User: How does this starting nanobody sit on its target, C-type lectin domain family 4 member K isoform X2 from Metatheria?

Target: MAPQTERDLQGKNDQLERAKVSNTALQLQNQILIQRISERDIVHGENLYYFSCGKRSWEAAEQFCVSRGSHLTSVTSVEEQNFLYKKANGTYYWIGLSNQNDSGWQWTDGTPYNEAKSKEFWAIGKPSSDNDNNCVHFWANTQKSWNNFLCIFSSQFICKWSCESSGMCRNI

Nanobody: QVQLVESGGGLVQAGGSLRLSCAASGFEFNDLQMAWYRQAPGKEREWVAAIADYGNTTKYADSVKGRFTISRDNAKNTVYLQMNSLKPEDTAVYYCYVYSYGEYWGQGTQVTVSA

Predicted starting complex, target first:
């Protein structure tokens, strides 16, 4: 066997060992994510949701979600709204909608805000005209469950990951 | 049992001062987040001031900034609203509000500021 052929085999063997190490790291990461899902997270449709037990201000809650690779949840359909408000069950949960710096209502995950569709989700008489009630939470166990509220207050919160963009969803 | 007891309202001349108190009972001490709202005759209820983070975070409506001060006594679960340089526009029923696994409102205390 020629010396050049042995170098080629050694190079391929080195590549194989690096791939095995990388694959092992990915498998460990997946096991950690599966454990997280089995403990607290909820898969629904094409998304993973975390409903917190603890309370944070709106900004601290968003920071928590971001630190975990997500955002406070957006709501983009009637089906999603129905799932979320029923799971919230009348307990206050921050969602990712805010109106800071006179920019209008915006979702933190970059989803465009659709005023016409959102009319069905705001509680009766909401959003209030109080300019300092700039953050939105679930308020009631009904489809019309959004209330704008003081962002400095601590509330439970919902983080959302997209299964499509993250690859994080597993069968439970 | 959750109870909110407001006090300190009354009649005062413009430029005067009042101090409102709201004593909260039946709540977990460390979780209390408290605010004052007010409602003038024929108007919607509006937010005035809020205190959170065990008293370390306060926020005020623009109309009262620099004149009103919110504070709390954590040992007594009591929030205060010191109202200085009062104007006739401050005339309203002032409501204590507590957020703690739910929304709780006091019965209100009348503040009347005469010209």
């Amino acid at each position: 066997m020629a010396p050049q052929t042995e170098r080629d085999l050694q190079g391929k063997n080195d590549q194989l060992e690096r791939a095995k190490v990388s694959n092992t790291a990915l498998q460990l990461q997946n096991q950690i994510l599966i454990q997280r899902i089995s403990e607290r997270d909820i898969v629904h449709g094409e998304n993973l949701y975390y409903f917190s037990c603890g309370k944070r201000s709106w900004e601290a809650a968003e920071q928590f979600c971001v630190s975990r690779g997500s955002h406070l949840t957006s709501v983009t359909s009637v089906e999603e709204q129905n799932f979320l408000y029923k799971k919230a069950n009348g307990t206050y949960y921050w969602i990712g909608l805010s109106n800071q710096n006179d920019s209008g209502w915006q979702w933190t995950d970059g989803t465009p805000y659709n005023e016409a569709k959102s009319k069905e989700f705001w509680a009766i008489g909401k959003p209030s005209s109080d300019n300092d009630n700039n953050c939105v939470h679930f308020w009631a166990n009904t489809q019309k469950s959004w209330n704008n509220f003081l962002c400095i207050f601590s509330s439970q919160f919902i983080c959302k990951w997209s299964c499509e963009s993250s690859g994080m969803c597993r069968n439970i | 049992q959750v109870q909110l007891v407001e006090s300190g309202g009354g009649l005062v001349q413009a430029g005067g001062s009042l101090r409102l108190s709201c004593a909260a009972s039946g709540f977990e001490f460390n979780d209390l987040q408290m605010a004052w709202y007010r409602q003038a005759p024929g108007k919607e209820r509006e937010w005035v001031a809020a205190i959170a983070d065990y008293g370390n975070t306060t926020k005020y409506a623009d109309s009262v900034k620099g004149r009103f001060t919110i504070s709390r006594d954590n040992a007594k679960n009591t929030v205060y609203l010191q109202m200085n340089s009062l104007k006739p526009e401050d005339t309203a029923v002032y409501y204590c509000y507590v957020y703690s696994y739910g929304e709780y409102w006091g019965q209100g205390t009348q503040v009347t500021v005469s010209a």

Expert: All structures and binding outcomes here come from computation, not measurement. Numbering runs sequentially along each chain, without an antibody scheme.

The binder surrounds target F153, a loop residue, with Q33 of CDR1, A50 and A52 of CDR2, and Y97 and Y99 of CDR3. Both tyrosines also meet target F149, on a strand. Around this hydrophobic patch, framework W47 rests on target D132 and L150, while binder K59 forms a salt bridge with D132.

User: What do the binder changes Y97N and E103N do?

Expert: Predicted binding is weaker. In CDR3, Y97 lies against target F149 and F153, and E103 against target Y92. The new design has no reliable pose, but short, polar asparagines probably cover these rings less well. The start remains the parent sequence, on which the next design is built.

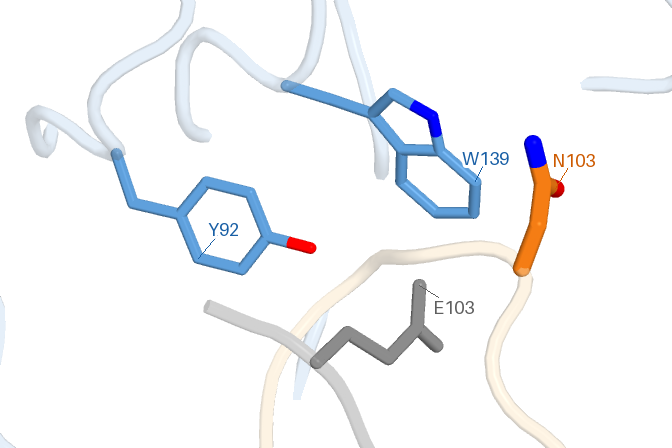
E103N is overlaid on the parent pose near target Y92 and W139, with the old side chain gray, the new orange and the target blue. Throughout, dashed lines are the polar contacts of just the one model drawn; the text follows the consensus of the predictions, so the two can differ.

User: What about Q33R, T57H and Y97L?

Expert: Predicted affinity is much lower. Binder Q33 touches target F153 and hydrogen-bonds to the S154 backbone, while T57 in CDR2 contacts target I152. The new contacts are uncertain. Arginine may crowd its site, and leucine lacks Y97's ring, but the effects cannot be separated.

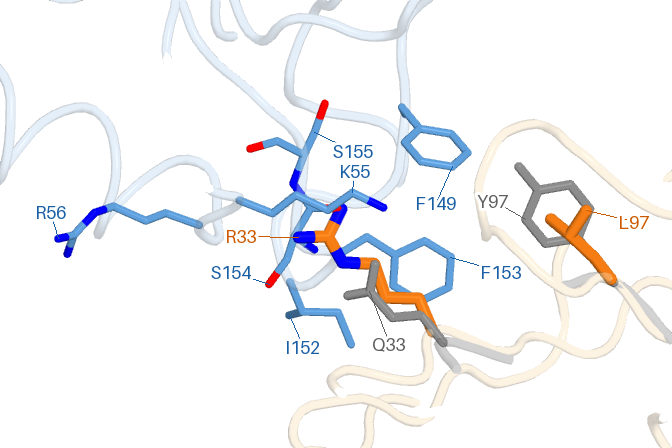
Q33R and Y97L are overlaid on the parent pose near target F149, F153 and S154.

User: And Y99S, S100G and E103Q, all in CDR3?

Expert: These are expected to reduce affinity sharply. Binder Y99 spans target Y92, F149 and F153 and hydrogen-bonds to S155, whereas S100 only grazes target K55 and E103 leans on Y92. No dependable pose emerges, though losing the large ring is a plausible cause.

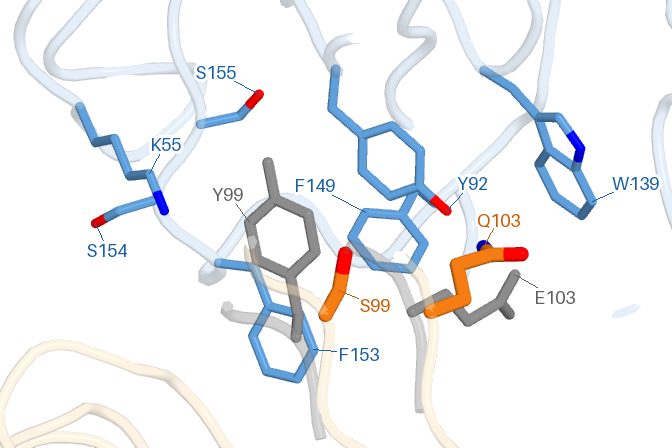
Y99S and E103Q are placed on the parent pose beside target Y92, F149 and F153.

User: What does I51V do alone?

Expert: Predicted binding is essentially unchanged. Either residue at this CDR2 position only brushes target F153, so a methyl group seems to matter little. The parent sequence keeps I51.

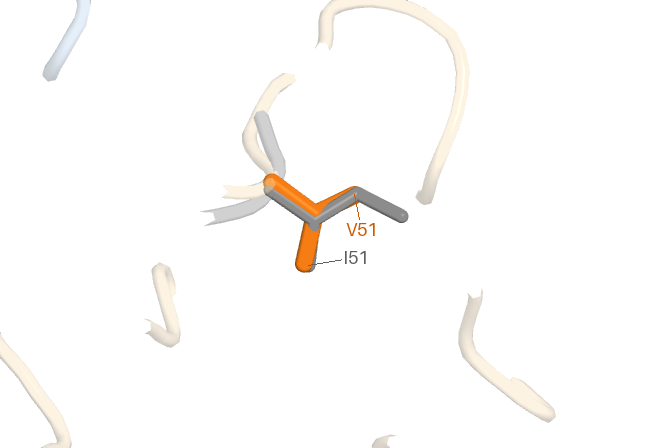
I51V is shown with no target residue near enough to draw.

User: How about Q33E, T57I and E103D?

Expert: Predicted binding is much weaker. The original residues meet target F153, S154, I152 and Y92, and their replacements cannot be placed with confidence. Glutamate lacks glutamine's hydrogen-bond donor and would bring charge beside F153, which may contribute.

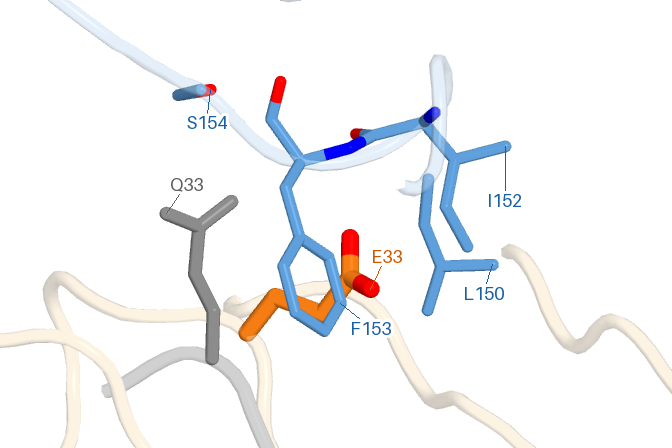
Q33E is overlaid on the parent pose near target I152, F153 and S154.

User: And Q33W by itself?

Expert: It is expected to reduce affinity greatly. The model settles on no clear pose. Tryptophan is probably too bulky for the spot where glutamine fits against target F153 and reaches the S154 backbone.

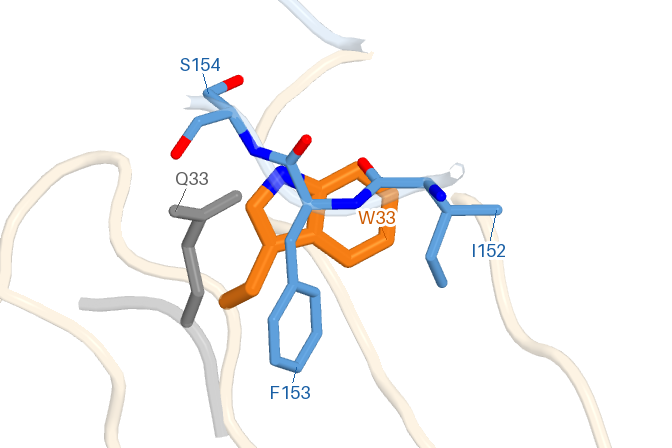
Q33W is placed on the parent pose beside target I152, F153 and S154.

User: What happens with Y99D?

Expert: Predicted affinity is far lower. Aspartate's contacts are unresolved, but this single change shows that position 99 matters. A small, charged group is presumably a poor substitute for a ring among target Y92, F149 and F153.

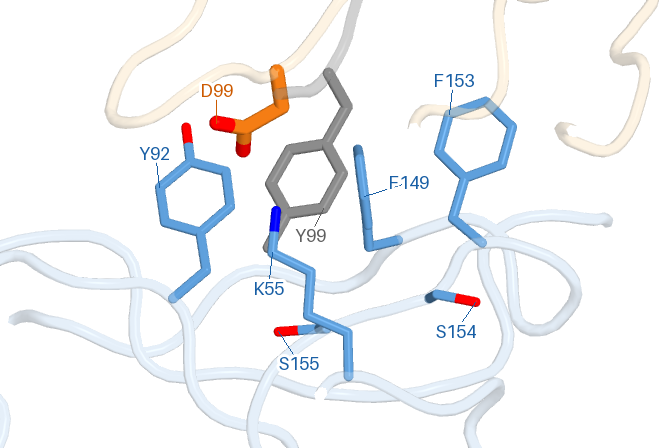
Y99D is overlaid on the parent pose among target Y92, F149 and F153.

User: What about A35G, Y99R and Y101V?

Expert: Predicted binding is greatly reduced. In the parent sequence, A35 of CDR1 hardly reaches target F153, and Y101 of CDR3 lies along target K55. The new arrangement is uncertain, but removing the rings at 99 and 101 likely costs packing, and glycine may loosen the fold.

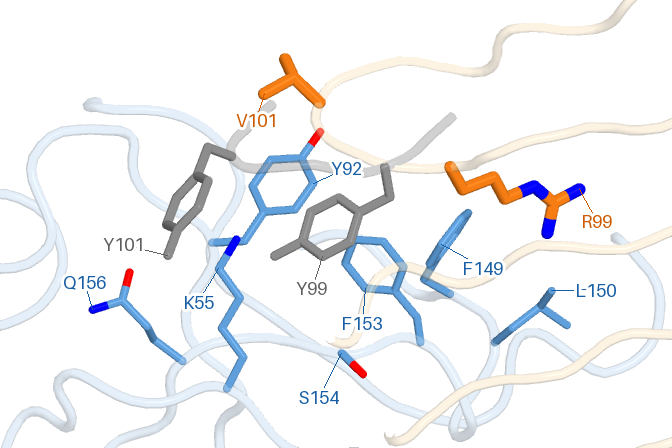
Y99R and Y101V appear with target K55, Y92, F149 and F153.

User: And Q33N with M34R?

Expert: Predicted binding is much stronger, and this design becomes the parent sequence. N33 keeps the contact with target F153 and the bond to the S154 backbone. Its CDR1 neighbor R34, like methionine, only skims F153. Binder D53 gains a hydrogen bond to target S154, and S100 gains one to target K55, while binder A52 leaves F153. The shorter amide may let the loops settle differently, though neither change is tested alone.

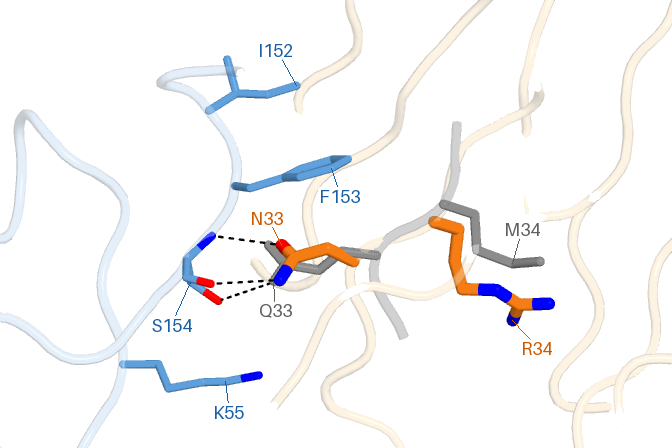
Q33N and M34R appear with target K55, F153 and S154.

User: From there, what do A35P and Y99F do?

Expert: Predicted affinity is much lower. In the parent sequence, Y99 now hydrogen-bonds to target H137 as well as S155, which phenylalanine's side chain cannot do. Proline may also distort the binder's backbone. With no trustworthy pose, the cause stays open.

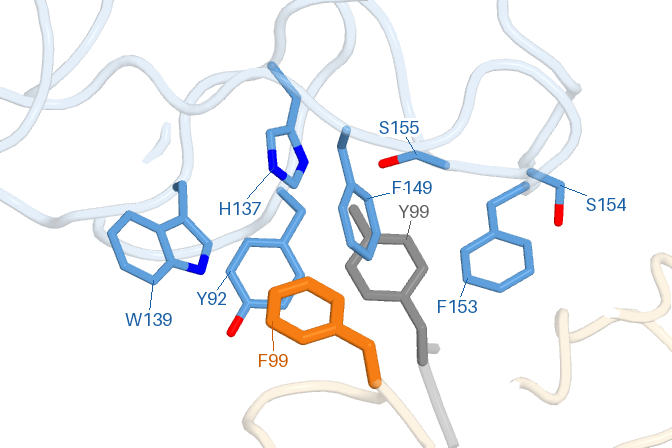
Y99F is overlaid on the parent pose near target H137, F149 and S155.

User: How about K59R and Y97N?

Expert: Together they are expected to reduce affinity substantially. Binder K59, in CDR2, pairs with target D132, and Y97 rests on target F149. The new contacts are unclear. Arginine preserves the charge, so the lost ring seems the likelier cause.

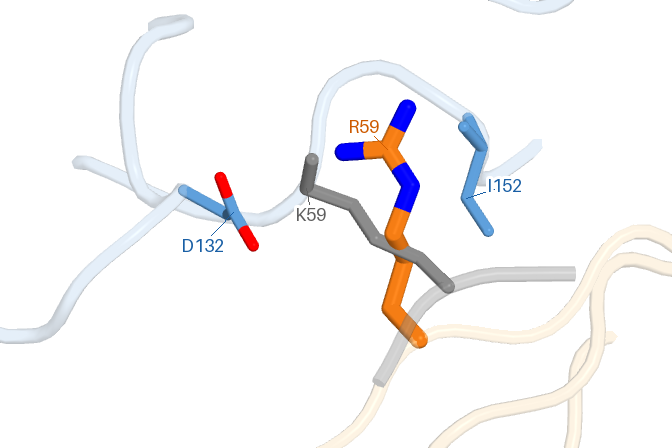
K59R appears beside target D132 and I152.

User: And A50F with I51L?

Expert: Predicted binding is far weaker. A50 touches target F153, and F50 extends to L150 and I152 too, while L51 makes no consistent contact. Binder N33 gains contact with target S154, and E103 a hydrogen bond to target Y92. However, binder Y97 loses target F149, and Y99 loses target H137. The added bulk may push CDR3 out of position.

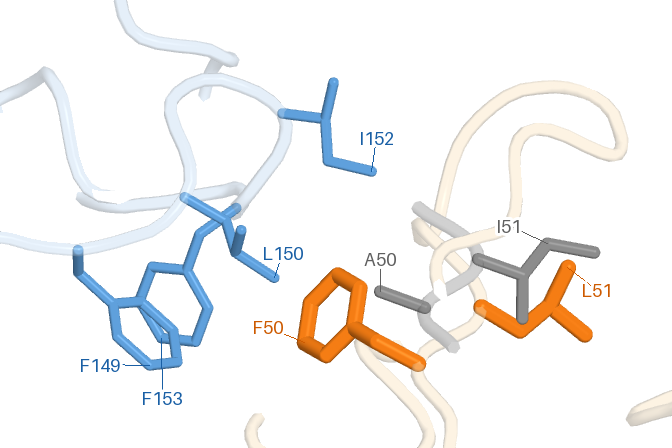
A50F and I51L appear with target F149, L150, I152 and F153.

User: What about T57I, Y99F and S100N?

Expert: Predicted binding is improved, and all three enter the parent sequence. I57 stays on target I152, plausibly a better hydrophobic match. F99 keeps tyrosine's packing without its hydrogen bonds, and N100 retains the bond to target K55. Framework D62 gains a hydrogen bond to target N131. No single change can take the credit, but F99 is tolerated here, which casts suspicion on proline in the earlier A35P design.

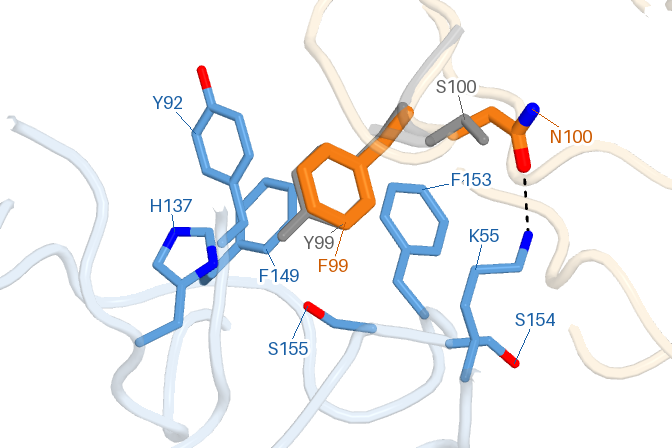
Y99F and S100N appear with target K55, Y92, H137 and F149.

User: What do F99Y and Y101F do?

Expert: Predicted affinity is far lower, so neither is kept. Y99 recovers its hydrogen bonds to target H137 and S155. F101 still lies against target K55 and Q156 but loses Y101's bond to the target C53 backbone. Binder D62 also loses its bond to target N131, and K59 its contact with target I152. Since earlier parent sequences accommodate Y99, the missing hydroxyl at 101 is the likelier explanation.

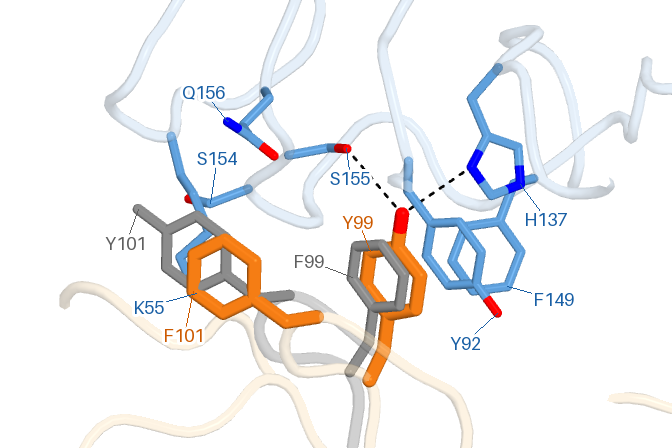
F99Y and Y101F appear with target K55, H137, S155 and Q156.

User: And K59R alone?

Expert: This change is expected to enhance affinity, and it is kept. In the current parent sequence, K59 rests on target I152, whereas R59 reaches both I152 and D132. Its longer, positive side chain may suit that acidic neighbor, although no salt bridge is predicted. This also points toward Y97N as the problem in the earlier pairing.

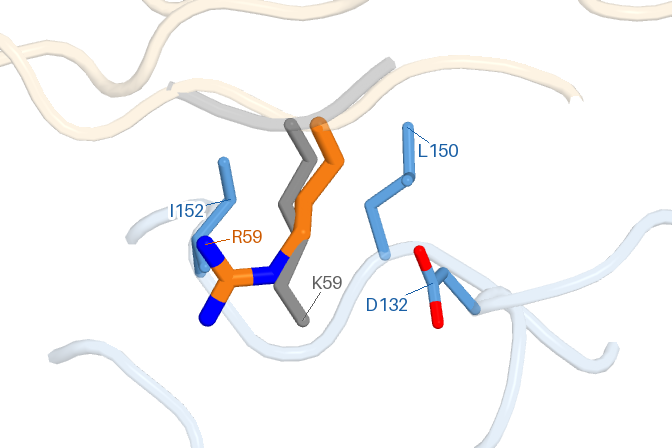
K59R appears with target D132, L150 and I152.

User: Which design comes out best overall?

Expert: The one carrying Q33N, M34R, T57I, K59R, Y99F and S100N, whose predicted binding is far stronger than the start's and whose interface is modelled with confidence.

Final sequence: QVQLVESGGGLVQAGGSLRLSCAASGFEFNDLNRAWYRQAPGKEREWVAAIADYGNITRYADSVKGRFTISRDNAKNTVYLQMNSLKPEDTAVYYCYVFNYGEYWGQGTQVTVSA

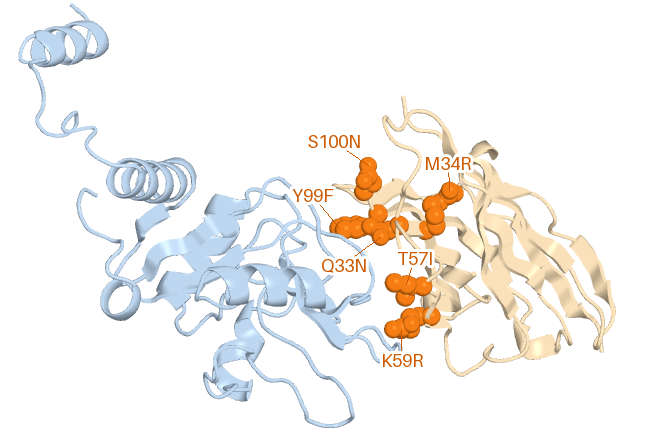
The final complex shows the target in pale blue and the binder in pale orange, with side chains that differ from the start as orange spheres.

User: So what does this target want from a binder?

Expert: The predictions favor aromatic rings on its aromatic patch: binder Y97 on target F149, and binder F99 among target Y92, H137, F149 and F153. At 99, the ring appears more important than the hydroxyl. Beside target F153 they favor compact binder residues, alanine at 50 and a short amide at 33 that bonds to the target S154 backbone.

Around that center, binder I57 covers target I152, and W47 and R59 meet target D132. Polar contacts line the rim: binder D53 and N100 with target K55, binder D62 with target N131, and the hydroxyl of binder Y101 with the target C53 backbone.

The clearest things to avoid are tryptophan at 33 and aspartate at 99. Less certainly, because the changes come in groups, the predictions also disfavor charge at 33, proline at 35, bulk at 50, and replacing the tyrosine at 97 or 101.